Mutations in a nanobody modelled against a DUF2188 domain-containing protein

Target, from Chitinophagaceae (possibly a single domain of the protein): MRSAGRPPVSPVQLKNGFYIEVCDKGTKKGMKIWNATEKAMQDAARLYEGYKTVLILGEYKEGSFAKETGSRR

Starting nanobody (VHH): EVQLVESGGGLVEAGGSLRLSCVASGLTFSDYIMAWFRQVPGQEREFVSHISRSGSSTYYADSVKGRFTISRDNAKNAMYLQMNELKPDDTAVYYCAAIRLLPEGEGVYELLMFWGQGTQVTVSS

The predicted pose of the binder on its target:
Amino acid sequence: MRSAGRPPVSPVQLKNGFYIEVCDKGTKKGMKIWNATEKAMQDAARLYEGYKTVLILGEYKEGSFAKETGSRR
Amino acid sequence: EVQLVESGGGLVEAGGSLRLSCVASGLTFSDYIMAWFRQVPGQEREFVSHISRSGSSTYYADSVKGRFTISRDNAKNAMYLQMNELKPDDTAVYYCAAIRLLPEGEGVYELLMFWGQGTQVTVSS
Repeated sequence: MRSAGRPPVSPVQLKNGFYIEVCDKGTKKGMKIWNATEKAMQDAARLYEGYKTVLILGEYKEGSFAKETGSRR
Repeated sequence: EVQLVESGGGLVEAGGSLRLSCVASGLTFSDYIMAWFRQVPGQEREFVSHISRSGSSTYYADSVKGRFTISRDNAKNAMYLQMNELKPDDTAVYYCAAIRLLPEGEGVYELLMFWGQGTQVTVSS
């Protein structure tokens, strides 16, 4: 399971919205995928869950993630 | 205007075959990963298969591996799903999806996703 210990170097922060993190299986490098809605986030998760490691990060607002909503699939 | 139009669904006996098509317009087709999903009423959409932009990489849900083959023809803006050895459990509405990752920042992307209207596949026993 990938840890969230090393953030990007860029000072640009996440915009508000719904995120997943997607990594190749067996790697610790991932990408965050922004979605405007929770439904779009769930669709994005289903796209990758069969062949990548997917972590549902949930809603980001006011500078933080409010609650991680899921488990890996 | 982006449009994805599925065709080729229908009624088939178990053990039979169908070939689905998805024709795209209003986008640069070769920039998109293409996918098939399916949905039984009252259930969440289920991933079936996807194919890379060039067609060089394919992936399948475990339930369809060995029976389904995804392909694409970028010159015709079309994607296909060959479905062999169909089972009653394959009965669903099949949806075409077009997917692109748009950069939003370092390590952050937006997934742009368009959907077709679906085509019914019914497999009788």

The site spans the target's strand residues Met31 to Trp34, a helical face bearing Asp43, Arg46, Leu47 and Tyr48, and loop residues Leu14, Lys15 and Tyr51. The nanobody's CDR3 runs along the strand through backbone hydrogen bonds, its CDR2 meets Tyr51, and its framework lies against the helix. Residues are numbered sequentially along each chain, without an antibody numbering scheme.

All structures and outcomes here are model predictions, untested by experiment. Each variant carries nanobody mutations made on the baseline, the best design up to that point, and is compared with it.

1. Alanine 35 to leucine and leucine 111 to isoleucine give a predicted loss of affinity. In the baseline, Ala35 of CDR1 grazes target Leu47, while Leu111 of CDR3 rests on target Ile33 and Tyr48. The variant cannot be placed with confidence, so its contacts are unknown. Extra bulk at 35 or branching near the backbone at 111 might disturb the fit. Neither mutation is kept.

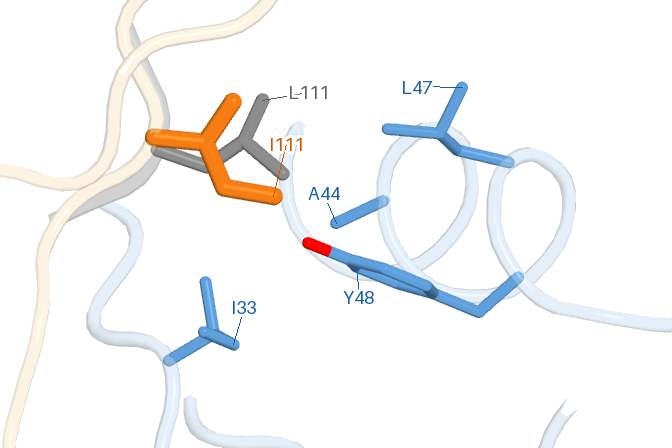
Leucine 111 to isoleucine near target Ile33, Ala44, Leu47 and Tyr48, with the old side chain gray, the new one orange and target residues blue. Dashes in these pictures mark polar contacts in a single prediction; the text counts only contacts that most of the models share.

2. With alanine 35 to proline and isoleucine 99 to leucine, predicted binding is essentially unchanged. Pro35 only brushes target Leu47, as alanine does, and Leu99 in CDR3 preserves the hydrophobic contact with that residue. Nanobody Leu111 loses its packing on target Ile33 and Tyr48, without an evident net cost. The baseline stands.

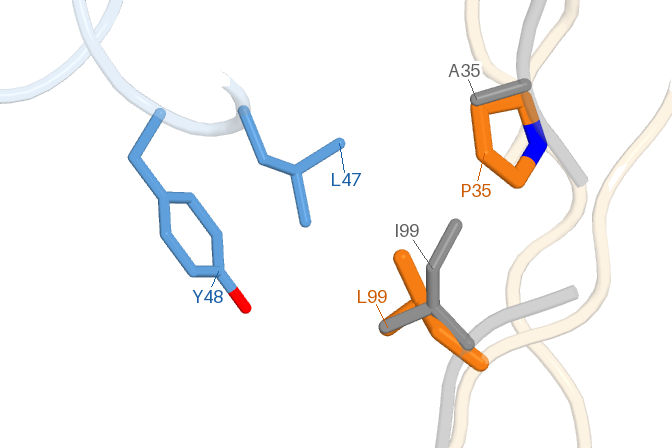
Isoleucine 99 to leucine and alanine 35 to proline, with target Leu47 and Tyr48.

3. Glutamate 106 to tyrosine leaves predicted affinity about level. This CDR3 glutamate scarcely reaches target Ser10, whereas the tyrosine lies against Val12. The new contact may be too peripheral to matter, and the mutation is dropped.

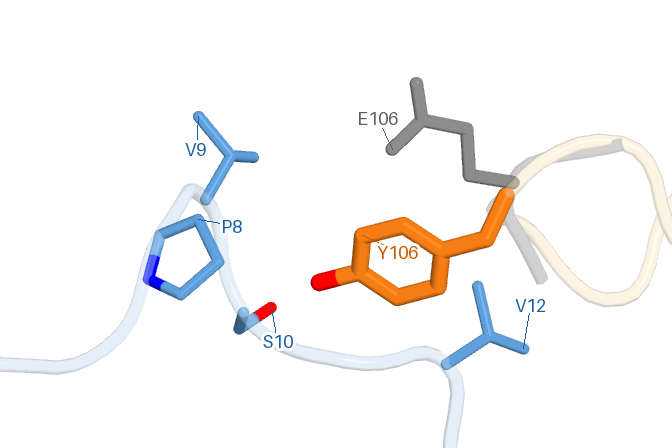
Glutamate 106 to tyrosine beside target Pro8, Val9, Ser10 and Val12.

4. The variant with isoleucine 33 to serine and glycine 107 to aspartate is predicted to bind better. Nanobody position 33, in CDR1, has no lasting target contact in either form. Asp107 in CDR3 retains the backbone hydrogen bond to target Lys32, and nanobody Leu111 gains packing on target Ala44. Replacing glycine may stiffen the loop, and an acid suits the lysine-rich surroundings, but the mutations are not tested separately. Both enter the baseline.

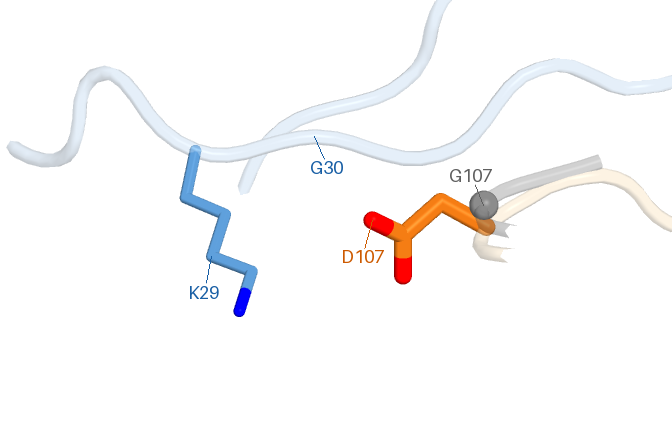
Glycine 107 to aspartate beside target Lys29 and Gly30.

5. Serine 56 to glycine and glutamate 106 to proline make little difference to predicted binding. Neither position, in CDR2 and CDR3 respectively, touches the target consistently before or after, which probably explains the tolerance. The baseline is retained.

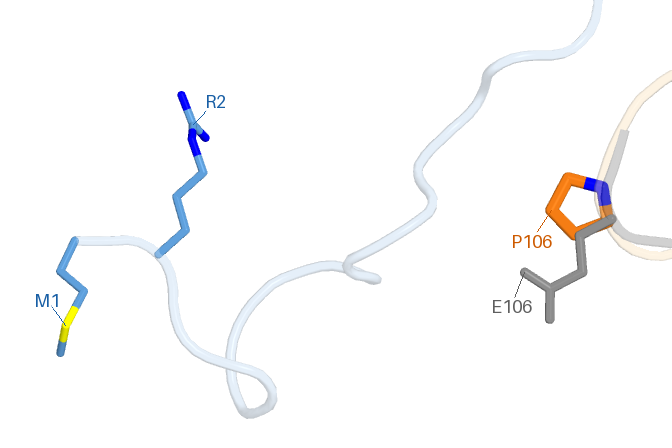
Glutamate 106 to proline, shown with target Met1 and Arg2.

6. Predicted affinity decreases with tyrosine 59 to methionine, leucine 101 to methionine and glutamate 106 to leucine. Met59 in CDR2 still contacts target Tyr51, Met101 in CDR3 adds target Ile33 to the existing Met31 contact, and position 106 stays clear of the interface. The contacts do not explain the loss, although a flexible methionine may fit Tyr51 less well than an aromatic ring. The variant is set aside.

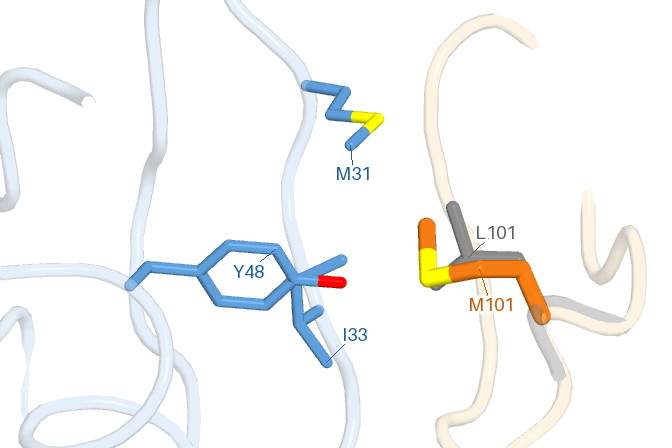
Leucine 101 to methionine, with target Met31, Ile33 and Tyr48.

7. Glutamate 104 to tryptophan, valine 108 to isoleucine and glutamate 110 to aspartate, all in CDR3, yield no clear predicted change. Trp104 exchanges a salt bridge with target Lys15 for packing on Leu14, Lys15 and Trp34. Asp110 takes over the bridge while staying against Trp34, and Ile108 contacts target Lys32 as well as Leu14. The broader contact brings no apparent advantage, and nothing is carried forward.

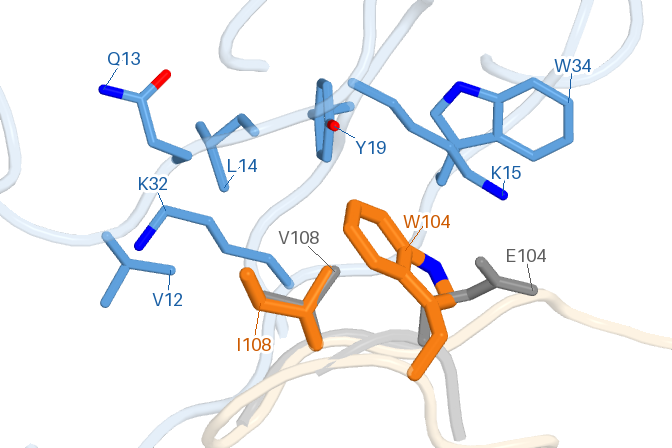
Valine 108 to isoleucine and glutamate 104 to tryptophan, with target residues including Leu14, Lys15, Lys32 and Trp34.

8. A variant combining tyrosine 59 to histidine, aspartate 107 to glutamate and glutamate 110 to histidine is expected to bind about as well as the baseline. His59 keeps a ring against target Tyr51, and His110 stays on target Trp34. Glu107 adds a salt bridge to target Lys29 while preserving its backbone bond, and framework Phe47 gains contact with target Gly50. These additions may be minor or offset by the other changes. The baseline remains.

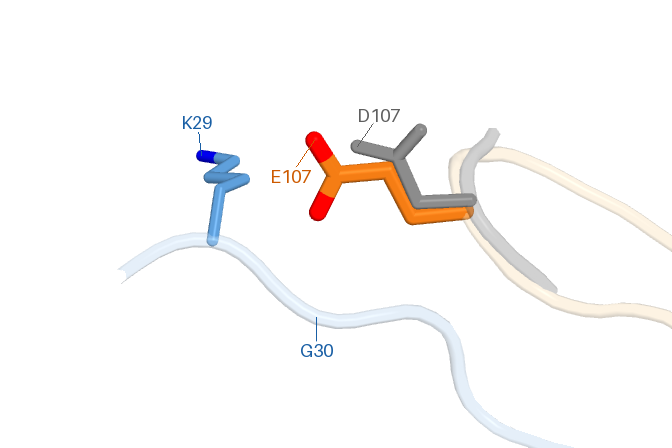
Aspartate 107 to glutamate near target Lys29 and Gly30.

9. Predicted affinity holds steady with glutamate 106 to aspartate and glutamate 110 to serine. Position 106 again has no stable partner, and the short Ser110 largely gives up the packing on target Trp34. The side chain at 110 therefore seems to contribute little. Neither mutation is adopted.

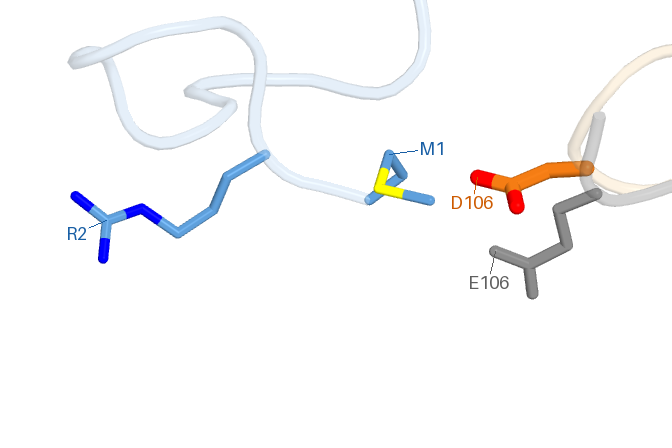
Glutamate 106 to aspartate, shown with target Met1 and Arg2.

10. Glutamate 106 to tyrosine, now with valine 108 to glutamate, is predicted to bind worse. Tyr106 only skims target Arg6, Val9 and Lys29. Glu108 still meets target Leu14, but sets a charged residue against a hydrophobic one. Since Tyr106 alone is neutral on the earlier baseline of variant 3, Glu108 is the likelier cause. Both are discarded.

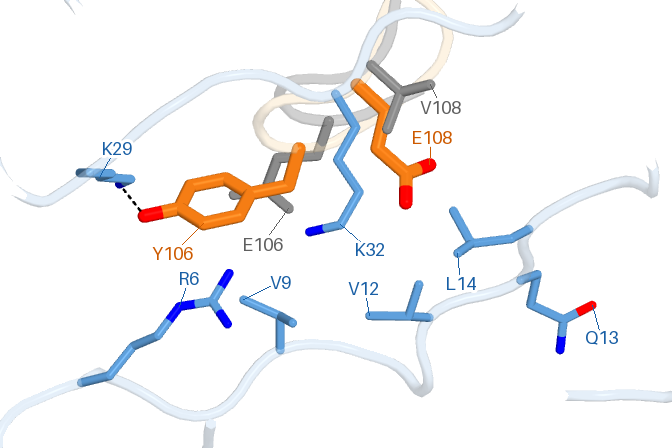
Valine 108 to glutamate and glutamate 106 to tyrosine, with target residues including Arg6, Val9, Leu14 and Lys29.

11. Aspartate 107 to glutamine, tyrosine 109 to aspartate and glutamate 110 to threonine make an expected weaker binder. The CDR3 backbone bonds to target Lys32 and Trp34 survive, Gln107 picks up target Met31, and Thr110 remains on Trp34. However, Asp109 replaces a ring with a charge against nonpolar Met31, a plausible penalty. Nanobody Leu101 also loses Met31, and Leu111 loses target Tyr48. The baseline is kept.

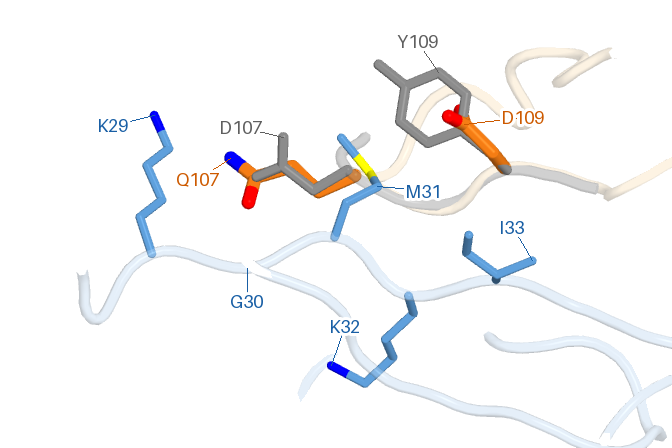
Tyrosine 109 to aspartate and aspartate 107 to glutamine along target Lys29 to Ile33.

12. Predicted affinity increases with glutamate 104 to leucine, tyrosine 109 to leucine and leucine 112 to arginine. Leu104 trades the salt bridge to target Lys15 for packing on that lysine and Trp34. Leu109 preserves the Met31 contact and the backbone bonds to target Lys32 and Trp34, while CDR3 position 112 has no regular partner either way. Nanobody Asp107 gains target Met31 as Leu101 loses it, and Leu111 leaves target Ala44. Hydrophobic packing along the strand may fit better, though this variant alone cannot apportion the gain. It becomes the baseline.

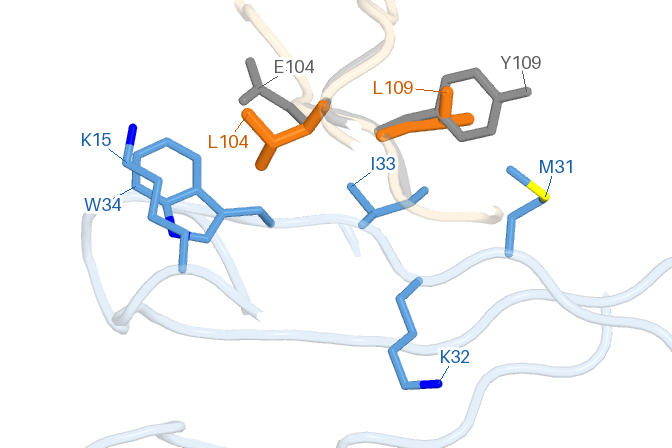
Tyrosine 109 to leucine and glutamate 104 to leucine, with target Lys15 and Met31 to Trp34.

13. With leucine 109 to tyrosine alone, predicted binding is weaker. Both residues contact target Met31 and make the same backbone bonds. Nanobody Asp107 loses Met31, while Leu101, Val108 and Leu111 regain target Met31, Leu14 and Ala44, respectively. This reversion isolates a preference for leucine, perhaps because it fits beside Met31 better than a bulky ring. Leu109 stays.

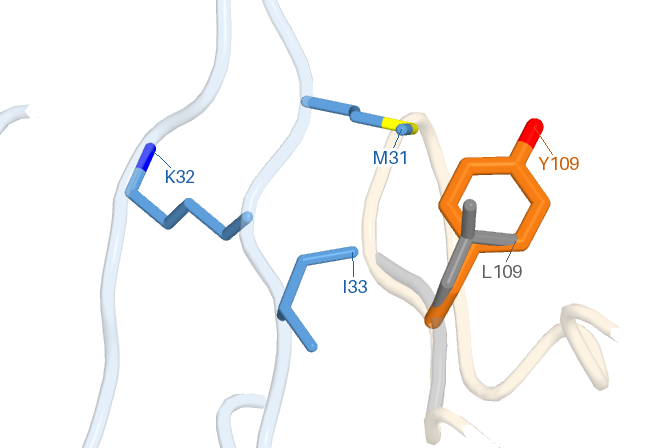
Leucine 109 to tyrosine beside target Met31, Lys32 and Ile33.

14. Tyrosine 59 to alanine and aspartate 107 to tryptophan bring a predicted loss. Ala59 still touches target Tyr51, but offers much less surface, and nanobody His50 loses contact with target Leu47. In the current baseline Asp107 forms a salt bridge with target Lys29; tryptophan replaces this with packing, while keeping the Met31 contact and backbone bond. Either mutation could be responsible, and neither is retained.

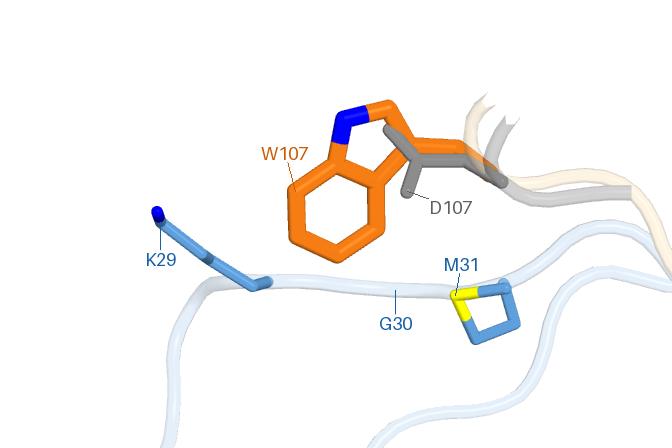
Aspartate 107 to tryptophan, with target Lys29, Gly30 and Met31.

15. Aspartate 107 to glutamate has no appreciable effect on predicted affinity. The salt bridge to target Lys29 disappears, but the Met31 packing and backbone bond to Lys32 persist. Together with variant 8, where the bridge appears without a net gain, this suggests that it matters little. Asp107 remains.

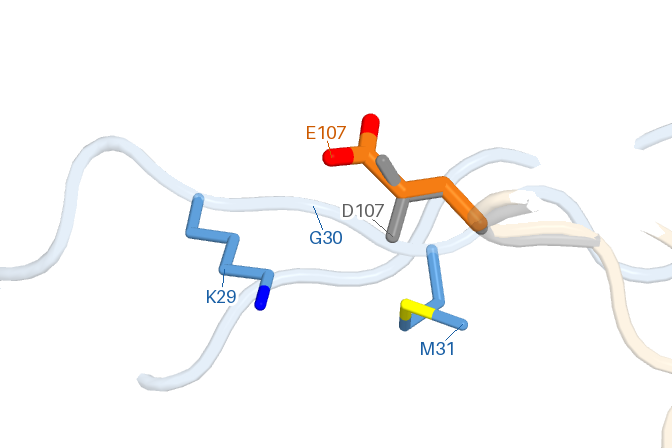
Aspartate 107 to glutamate, with target Lys29, Gly30 and Met31.

16. Leucine 111 to methionine is expected to give a stronger binder. Methionine keeps the packing on target Ile33 and Tyr48 and the baseline's backbone bond to Trp34, and also reaches Ala44. Leucine touches Ala44 in some earlier designs too, so the benefit may lie in how the longer, unbranched chain fills the space between strand and helix. Met111 joins the baseline.

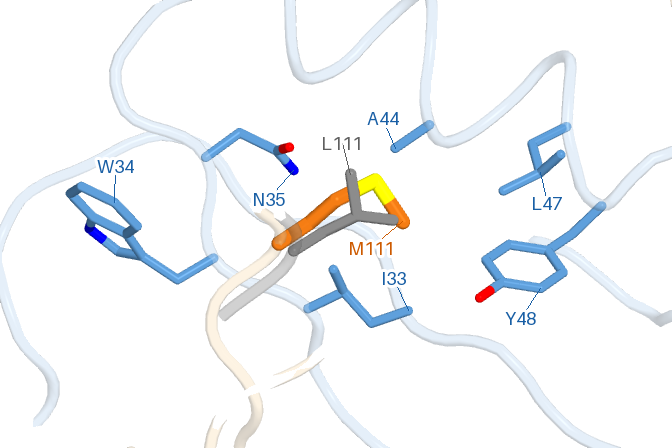
Leucine 111 to methionine among target Ile33, Trp34, Asn35, Ala44, Leu47 and Tyr48.

17. Tyrosine 59 to leucine, aspartate 107 to tryptophan and leucine 109 to threonine produce a large predicted loss. Leu59 stays on target Tyr51, but nanobody His50 loses both its hydrogen bond and its packing there. Trp107 rests on target Lys29, giving up the salt bridge and the Met31 contact. The smaller, more polar Thr109 touches target Met31 and Ile33, while nanobody Leu101 loses Ile33. The backbone bonds at 107 and 109 hold, so poorer side-chain fit in both CDR2 and CDR3 is a likely explanation. The variant is not adopted.

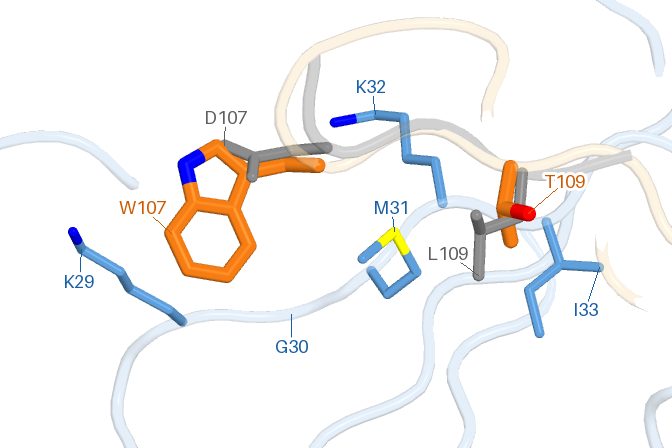
Leucine 109 to threonine and aspartate 107 to tryptophan along target Lys29 to Ile33.

The best design overall is variant 16, which carries Ser33, Leu104, Asp107, Leu109, Met111 and Arg112. It has a confidently modelled interface and is predicted to bind far better than the starting nanobody.

Final sequence: EVQLVESGGGLVEAGGSLRLSCVASGLTFSDYSMAWFRQVPGQEREFVSHISRSGSSTYYADSVKGRFTISRDNAKNAMYLQMNELKPDDTAVYYCAAIRLLPLGEDVLEMRMFWGQGTQVTVSS

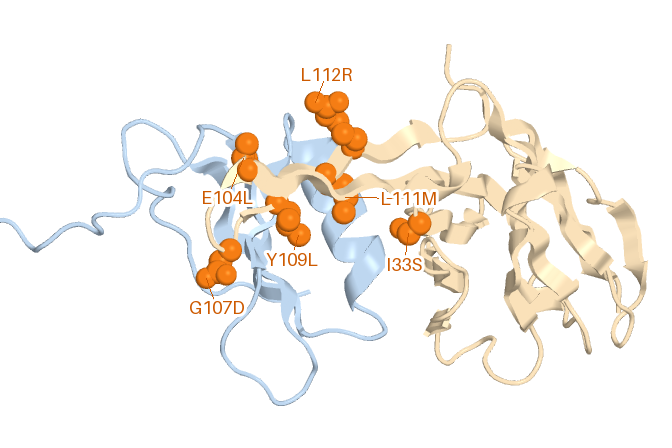
The final complex, with the target pale blue, the nanobody pale orange and side chains that differ from the start as orange spheres.

For this target, the predictions favor a CDR3 that pairs with the backbone of target Lys32 and Trp34 through positions 107, 109 and 111, supported by well-fitted hydrophobic side chains. The clearest preferences are leucine over tyrosine at 109, against target Met31, and methionine over leucine at 111, among target Ile33, Ala44 and Tyr48. Position 107 accepts either acid, and 108 appears to suit valine or isoleucine. Leu104, against target Lys15 and Trp34, is supported only in combination, as are Ser33 and Arg112. Positions 106 and 110 seem permissive.

On the helical side, the final model has nanobody Phe37, Phe47, His50 and Ile99 covering target Leu47, with Glu44 pairing with target Arg46 and Trp115 resting on target Asp43. Nanobody His50 and Tyr59 hold target Tyr51, where a ring at 59 seems preferable. The features to avoid, each seen only alongside other mutations, are an acid at 108 or 109, threonine at 109, tryptophan at 107, a non-aromatic residue at 59, and Leu35 combined with Ile111. Added contacts or salt bridges do not by themselves ensure stronger predicted binding.